The target, a PqqD family protein from Croceicoccus: MISKCEGSYVETEVDGEVVLMNVDTGTFFSLEGTALDVWKAIDGAHDEAGIAALLAPQFDESEAQIAQHVGEFIASLAEAGLVQKTAP

The starting design, a 71-residue minibinder: SKNLTPKERRERHLRLGKKIVELSPELFDLILKLQGVTKEQVKDPKAFIEEALKKRPFIMIEIPLKRKNNQ

The two are predicted to dock like this:
């Protein structure tokens, strides 16, 4: 399961984008469009495939392709300390 | 696919810096804390934020998926 590391970052919306900043390191992301949709889908109750399934109705892409991109995005957020995998 | 050039990333940083000052006191306060300065020491908040963002690790990820029309 994929969950947000609550308390590890500040989240704010700026002009249709969301900025996430790690409170200890200051590493930050700016999210818009599809990346923002993925961020909003992270709820601790879905893995990468589950998130891809939630998003699939919005896109003309296979669930497998969506899951690949979702996985790359989540790996980057995890490296920055903003999300983590939790046991099923 | 992360296709932004270094120039495009810098331009996005500057745009975000201006908007952060205008719209997000919480994020401004975090940046003050990380830099070890007080609000009173900052003469030009927009320039301060722009410089602070240039010095920080920046990760911008675009997800190249085609949305359906007329959802």
């Amino acid at each position: 399961m994929i969950s947000k590391c609550e308390g590890s970052y500040v989240e704010t919306e700026v002009d249709g984008e969301v900025v996430l900043m790690n409170v200890d390191t200051g590493t930050f992301f700016s999210l818009e469009g599809t990346a923002l949709d993925v961020w909003k889908a992270i709820d601790g109750a879905h893995d990468e495939a589950g998130i891809a399934a939630l998003l699939a109705p919005q896109f003309d892409e296979s669930e497998a392709q969506i899951a690949q991109h979702v996985g790359e995005f989540i790996a980057s957020l995890a490296e920055a300390g903003l999300v983590q995998k939790t046991a099923p | 696919s992360k296709n932004l050039t270094p120039k495009e990333r810098r331009e996005r940083h500057l745009r975000l810096g201006k908007k952060i000052v205008e719209l997000s006191p919480e994020l401004f306060d975090l940046i003050l804390k990380l830099q070890g300065v007080t609000k009173e020491q900052v003469k030009d908040p927009k320039a301060f934020i722009e410089e602070a963002l240039k010095k920080r690790p920046f990760i911008m990820i675009e997800i190249p998926l085609k949305r359906k029309n007329n959802q």

The site had two parts. On the target's beta strands, Val10, Thr12, Val14, Val19, Met21 and Phe28 formed a largely nonpolar surface under the binder's helices, while a short binder strand paired with the backbone at target Phe28. The binder's tail then ran across a mostly helical region that included target Thr34, Phe59, His69 and Phe73.

All structures and effects on binding were computed with a model rather than measured.

## Trial 1: Ile20

Binder isoleucine 20, in the first helix, was changed to alanine. The isoleucine had only grazed target Val14. The variant was predicted to bind far more tightly than the start and became the best design so far.

Ala20 rested against target Thr12 and Val19. Nearby, binder Lys19 gained a salt bridge to target Asp15, and binder Leu27 exchanged target Val19 for Phe28. Isoleucine branches at its beta carbon, next to the backbone, and removing that branch probably let the helix settle better against the strands.

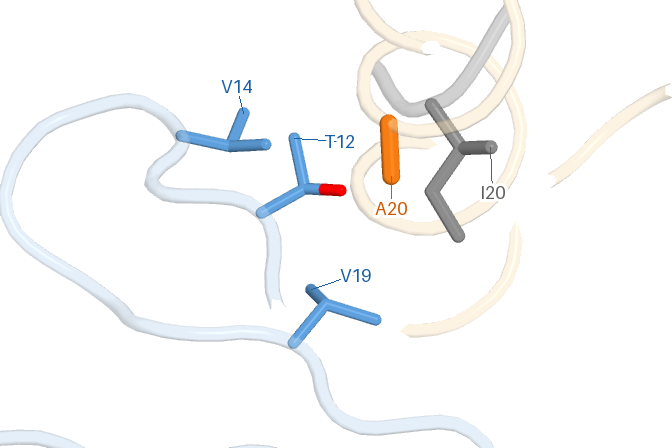
Binder isoleucine 20 (gray) to alanine (orange), with target Thr12, Val14 and Val19 in blue. These views use one predicted model apiece and draw its polar contacts as dashes; the text counts only contacts that most of the models share.

## Trial 2: Glu26

In the binder's second helix, glutamate 26, which touched target Val10, was changed to histidine. The result scored about level with the best design so far, and glutamate stayed.

His26 made no lasting contact with the target, which suggests that the contact with Val10 from this position contributed little.

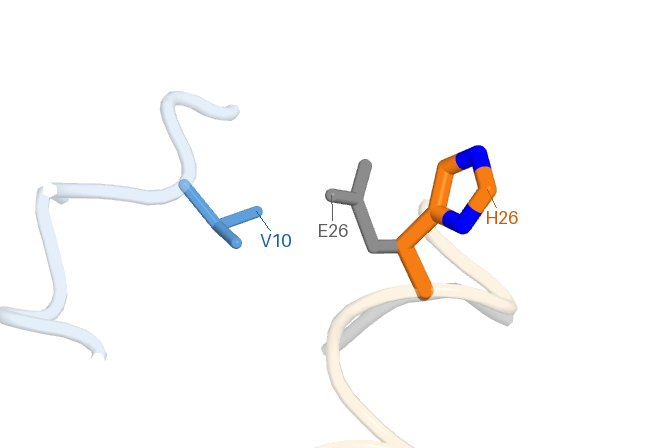
Binder glutamate 26 to histidine, beside target Val10.

## Trial 3: Leu53

Binder leucine 53, lying against target Phe28 from the third helix, was changed to tyrosine. The predicted loss was large, and the change was dropped.

Tyr53 had no steady partner on the target, and new contacts elsewhere did not compensate. Its rigid ring and polar hydroxyl probably could not fit where leucine had covered the phenylalanine.

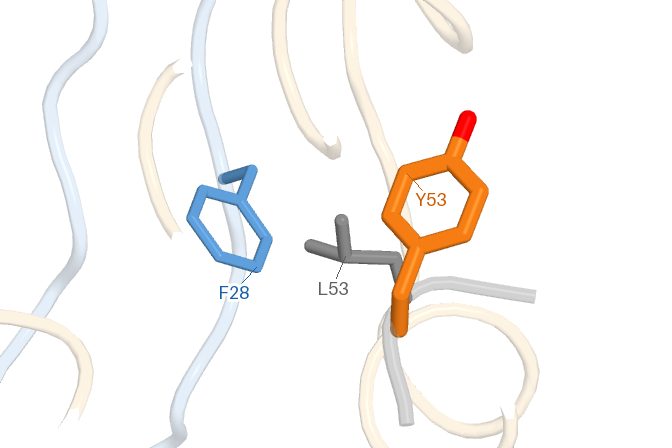
Binder leucine 53 to tyrosine, beside target Phe28.

## Trial 4: Leu27

Leucine 27 in the binder's second helix was changed to valine. The leucine had contacted target Val10, Met21 and Phe28. This variant scored above the best design so far and replaced it, carrying Ala20 along.

Val27 still met target Val10 and Phe28. A shorter nonpolar side chain may have let the helix sit more comfortably, although the contacts alone did not explain the gain.

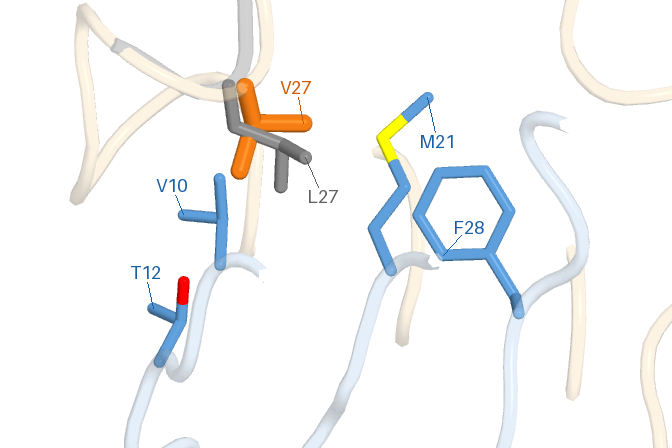
Binder leucine 27 to valine, with target Val10, Thr12, Met21 and Phe28.

## Trial 5: Met60

On the binder's strand, methionine 60, in marginal contact with target Ser30, was changed to aspartate. A predicted gain followed, and Asp60 joined Ala20 and Val27 in the best design so far.

The aspartate formed a hydrogen bond with target Ser30, while binder Arg12 lost its own bond to that serine. Binder Ser24 also gained a hydrogen bond to target Thr12, and binder Phe58 reached target Val19. A short hydrogen-bond acceptor probably suited the serine better than a long nonpolar chain did.

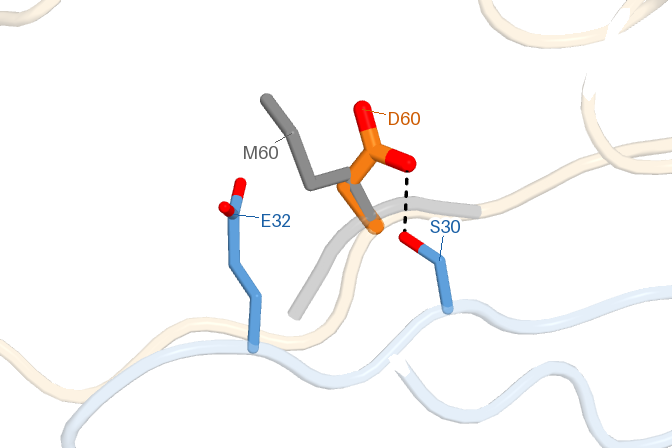
Binder methionine 60 to aspartate, with target Ser30 and Glu32.

## Trial 6: Ile59

Binder isoleucine 59 was changed to proline. This strand residue had made backbone hydrogen bonds with target Phe28 and Ser30 and leaned on Phe29. The variant was predicted to bind more weakly and was set aside.

Pro59 touched target Thr27 and Phe29, but the backbone bonds were gone. Proline has no amide hydrogen to donate and restricts the backbone's shape, so it likely disrupted the pairing of the strands.

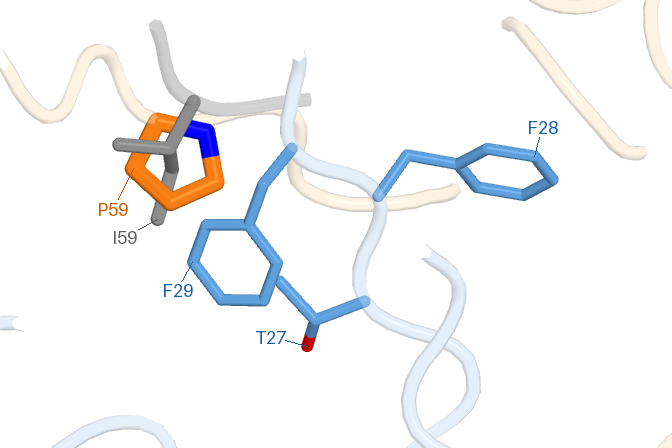
Binder isoleucine 59 to proline, with target Thr27, Phe28 and Phe29.

## Trial 7: Arg56

Arginine 56, in the loop before the binder's strand, was changed to threonine. It had lain against target Gly26 and Phe28. Predicted binding hardly moved, so arginine remained.

Thr56 kept only the contact with Phe28. Arginine's length and charge appeared dispensable, consistent with its having formed no salt bridge to the target.

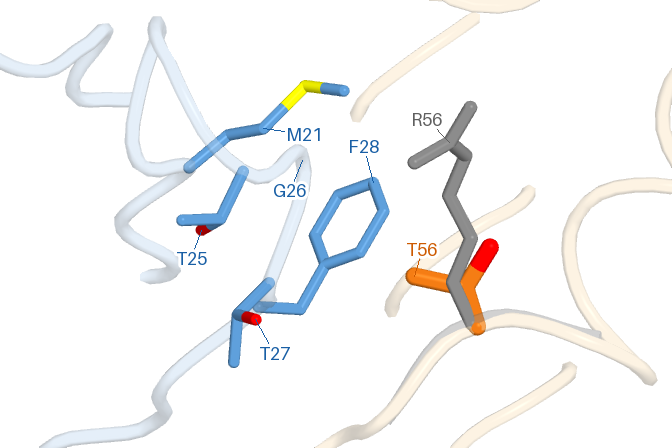
Binder arginine 56 to threonine, near target Met21, Gly26 and Phe28.

## Trial 8: Ile63

In the binder's tail, isoleucine 63 was changed to alanine. It had nestled among target Thr34, Ala35, His69, Val70 and Phe73. The variant scored about the same as the best design so far and was not kept.

Ala63 still touched target Ala35 and Phe73, and its backbone hydrogen-bonded to Thr34. Binder Lys66 gained backbone bonds to target Asp60 and Glu61, which may have offset the lost nonpolar contact.

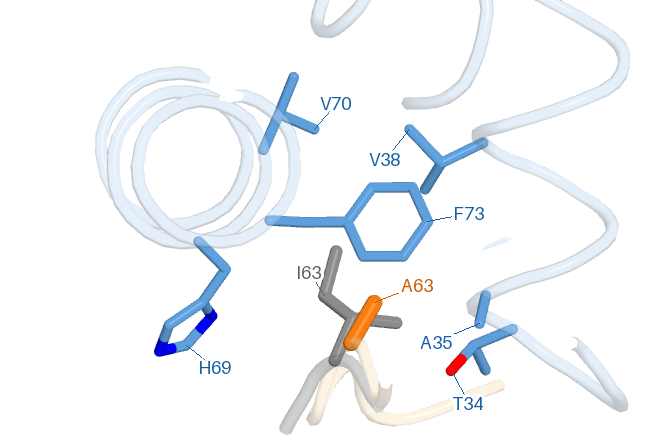
Binder isoleucine 63 to alanine, among target Thr34, Ala35, His69, Val70 and Phe73.

## Trial 9: Leu30

Binder leucine 30, which met target Met21 and Val23 from the second helix, was changed to tyrosine. There was no clear predicted gain or loss, and leucine was retained.

Tyr30 held those contacts and added target Val10. This position apparently had room for a ring but drew no net benefit from it.

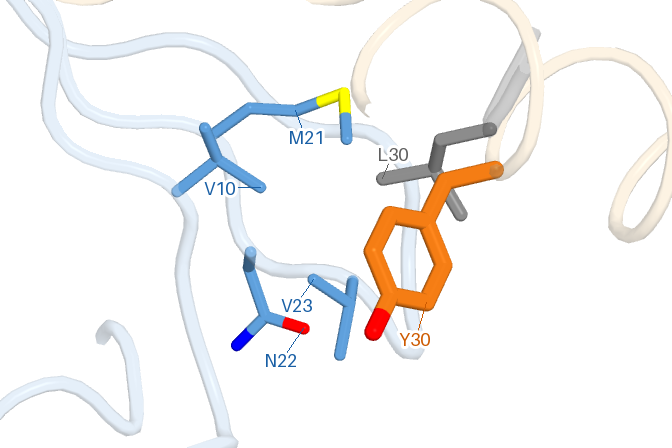
Binder leucine 30 to tyrosine, with target Val10, Met21 and Val23.

## Trial 10: Lys68

Near the end of the binder's tail, lysine 68 was changed to asparagine. It had run along target Pro57 through Asp60, hydrogen-bonding to the backbone of Pro57 and Gln58. The two designs scored alike, and lysine stayed.

Asn68 preserved those bonds and added one to the backbone of target Asp60. Because the bonding partners were backbone atoms, a positive charge was probably unnecessary.

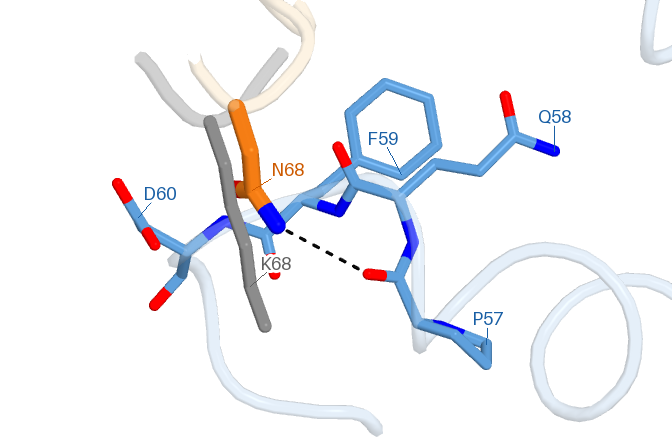
Binder lysine 68 to asparagine, along target Pro57, Gln58, Phe59 and Asp60.

## Trial 11: Leu65

Binder leucine 65, a tail residue surrounded by target Thr34, Phe59, Ile66 and His69, was changed to phenylalanine. The variant was predicted to bind about as tightly and was not adopted.

Phe65 met the same neighbors, so either nonpolar side chain seemed able to cover this patch.

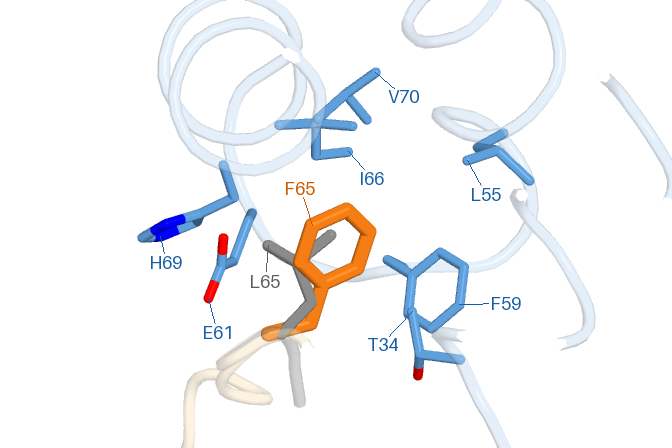
Binder leucine 65 to phenylalanine, among target Thr34, Phe59, Ile66 and His69.

## Trial 12: Ala20

Binder alanine 20, resting on target Thr12 and Val19, was changed to leucine. This scored roughly even with the best design so far, which kept its alanine.

The leucine spread across target Val10, Glu11, Thr12, Val19, Leu20, Met21 and Phe28, while binder Ser24 lost its hold on Thr12. Leucine is the same size as isoleucine, so the starting residue's drawback was probably its shape. The wider contact brought no predicted advantage over alanine.

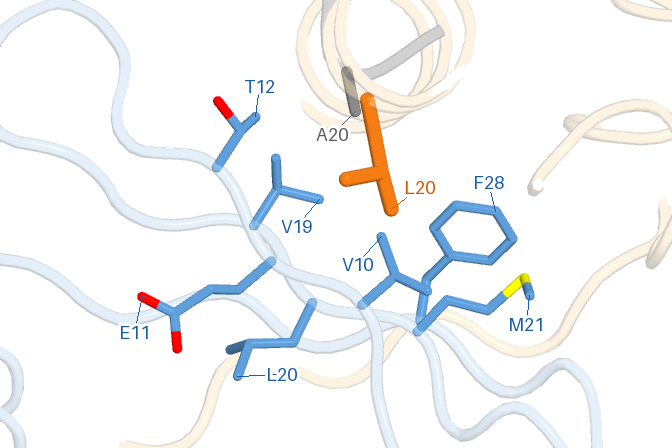
Binder alanine 20 to leucine, with target Val10, Thr12, Val19, Met21 and Phe28.

## Trial 13: Leu30

Binder leucine 30, next to target Met21 and Val23, was this time changed to phenylalanine. Predicted binding was essentially unchanged, and leucine again remained.

Like tyrosine, Phe30 kept both neighbors and reached target Val10. The similar results suggest that neither the ring nor the hydroxyl mattered much here.

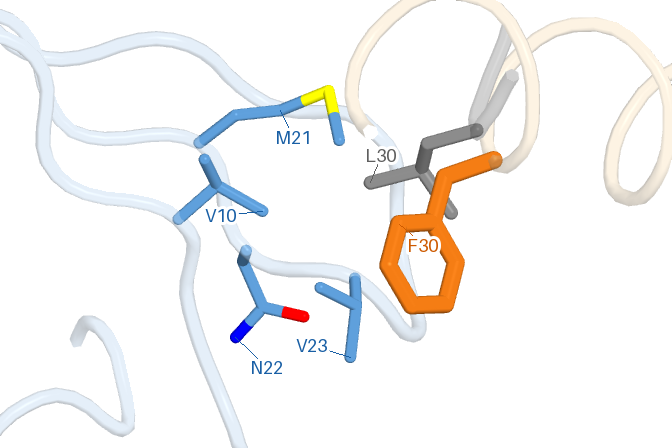
Binder leucine 30 to phenylalanine, with target Val10, Met21 and Val23.

## Trial 14: Leu23

In the binder's first helix, leucine 23, which touched target Thr12, was changed to tyrosine. The variant scored on a par with the best design so far and was not carried forward.

Tyr23 kept that contact and extended to target Val14, perhaps burying too little extra surface to matter.

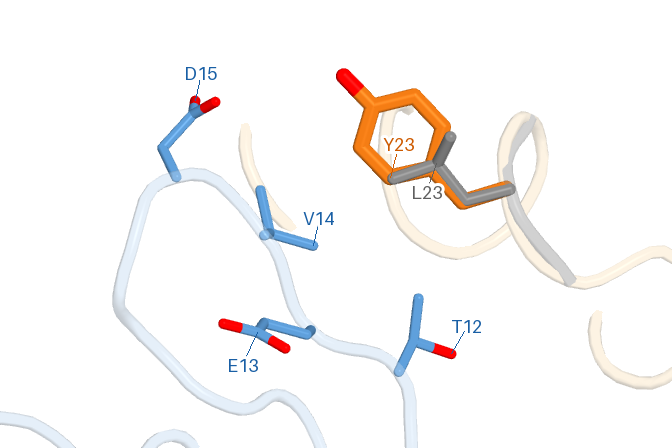
Binder leucine 23 to tyrosine, near target Thr12 and Val14.

## Trial 15: Phe58

Phenylalanine 58, on the binder's strand, was changed to valine. It had contacted target Val19, Phe28, Phe29 and Ser30. The variant was predicted to bind far more weakly and was discarded.

Val58 held none of these contacts steadily, and binder Leu16 and Ser24 lost interactions too. The short, beta-branched side chain probably could not reach across this surface, leaving a gap at the center of the interface.

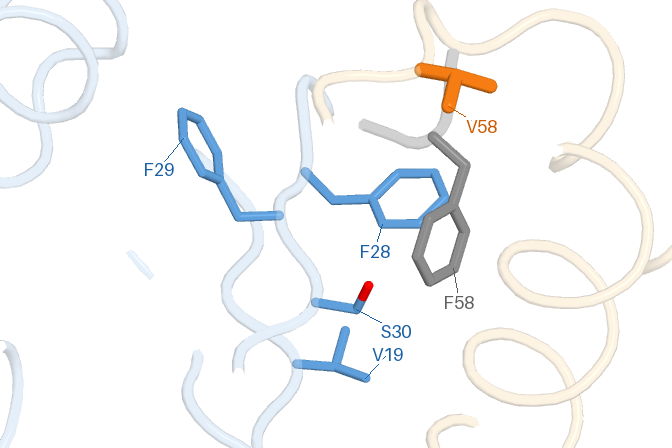
Binder phenylalanine 58 to valine, with target Val19, Phe28, Phe29 and Ser30.

## Trial 16: Ile63

Binder isoleucine 63, set among target Thr34, Ala35, His69, Val70 and Phe73, was changed to valine. The prediction showed little difference, so isoleucine stayed.

Val63 retained target Thr34, Ala35 and Phe73, and binder Lys66 gained a backbone bond with target Asp60. As with alanine, the tail seemed able to adjust to a smaller residue.

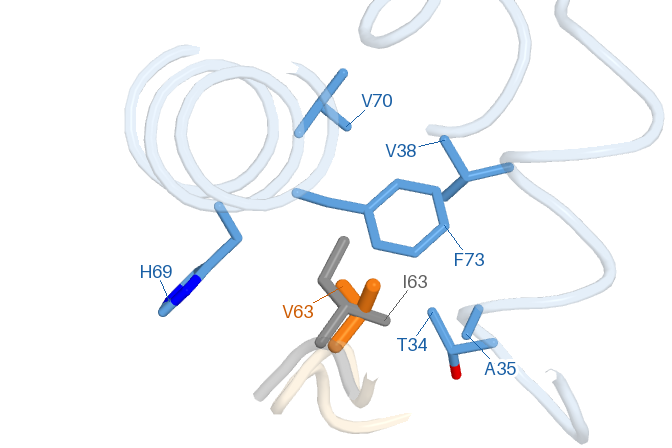
Binder isoleucine 63 to valine, among target Thr34, Ala35, His69, Val70 and Phe73.

## Trial 17: Ser24

Serine 24, in the loop after the binder's first helix, was changed to asparagine. It had hydrogen-bonded to target Thr12. The variant scored close to the best design so far and did not replace it.

Asn24 kept that bond and added one to the backbone of target Glu11. Meanwhile binder Val27 lost touch with target Val10, so small effects may have canceled.

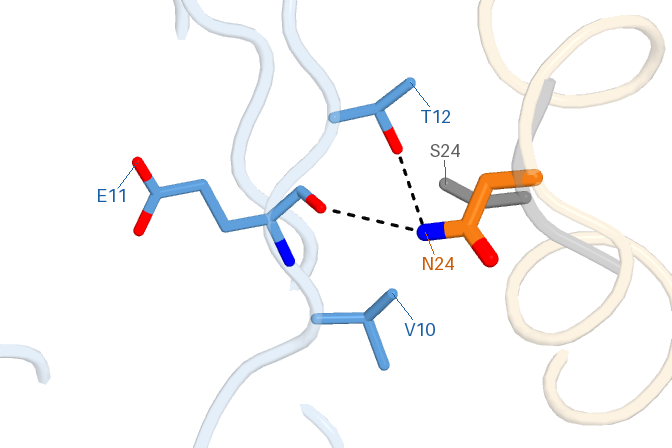
Binder serine 24 to asparagine, with target Val10, Glu11 and Thr12.

## Trial 18: Phe58

Binder phenylalanine 58, spanning target Val19 and Phe28 through Ser30, was changed to methionine. The variant was predicted to bind about equally well, and phenylalanine was retained.

Met58 maintained contact with target Phe28, Phe29 and Ser30, though not Val19. A long, flexible nonpolar chain could apparently stand in for the aromatic ring.

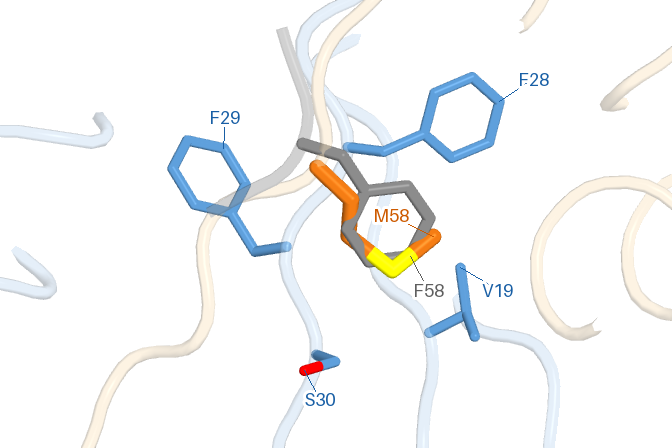
Binder phenylalanine 58 to methionine, with target Val19, Phe28, Phe29 and Ser30.

## Trial 19: Phe58

Binder phenylalanine 58, with the same target neighbors, was changed to isoleucine. This scored below the best design so far and was dropped.

Ile58 touched target Phe28, Phe29 and Ser30 just as methionine had, so those contacts did not explain the difference. However, binder Leu16 lost target Val19, and binder Leu23 and Ser24 lost interactions with target Thr12. Together with the valine result, this suggests that beta branching at position 58 unsettled the neighboring helix.

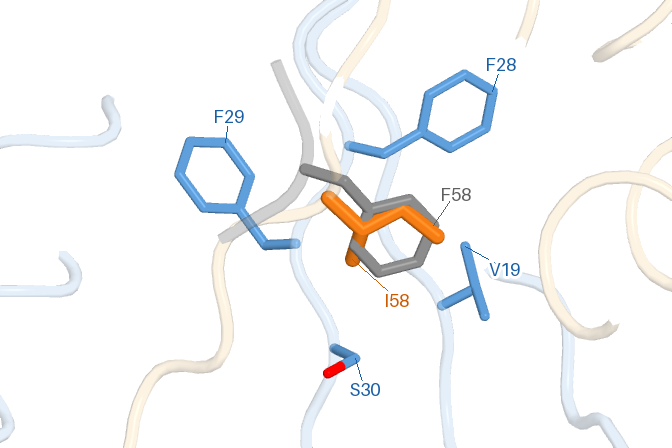
Binder phenylalanine 58 to isoleucine, with target Val19, Phe28, Phe29 and Ser30.

## What the predictions favored

The best design overall came from trial 5: SKNLTPKERRERHLRLGKKAVELSPEVFDLILKLQGVTKEQVKDPKAFIEEALKKRPFIDIEIPLKRKNNQ

It combined isoleucine 20 to alanine, leucine 27 to valine and methionine 60 to aspartate. It was predicted to bind far more tightly than the start, and its interface was modelled with confidence.

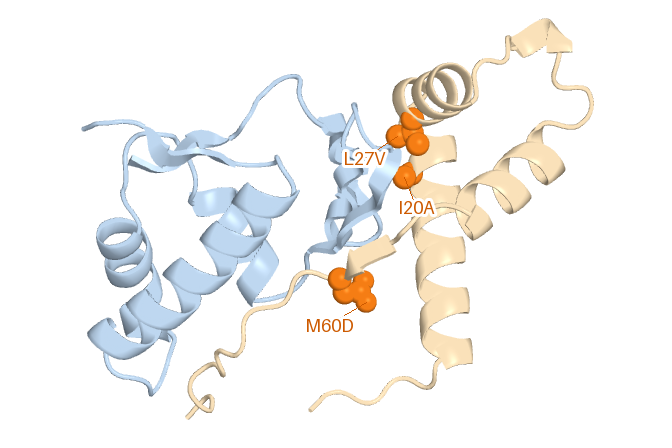
The whole final complex, with the target in pale blue, the binder in pale orange and the side chains that differ from the start as orange spheres.

The predictions favored a close fit around target Phe28 and its neighboring strands. On the binder, that meant leucine at 53, phenylalanine or methionine at 58, a residue at 59 able to make backbone hydrogen bonds, and aspartate at 60 to bond with target Ser30. In the binder's helices, they favored alanine or leucine over isoleucine at 20, and valine over leucine at 27.

Binder positions 23, 24, 26, 30 and 56 tolerated the substitutions tried, as did 63, 65 and 68 in the tail, and extra contacts there brought no predicted gain. The choices to avoid were tyrosine at 53, proline at 59, and the beta-branched side chains tried at 20 and 58.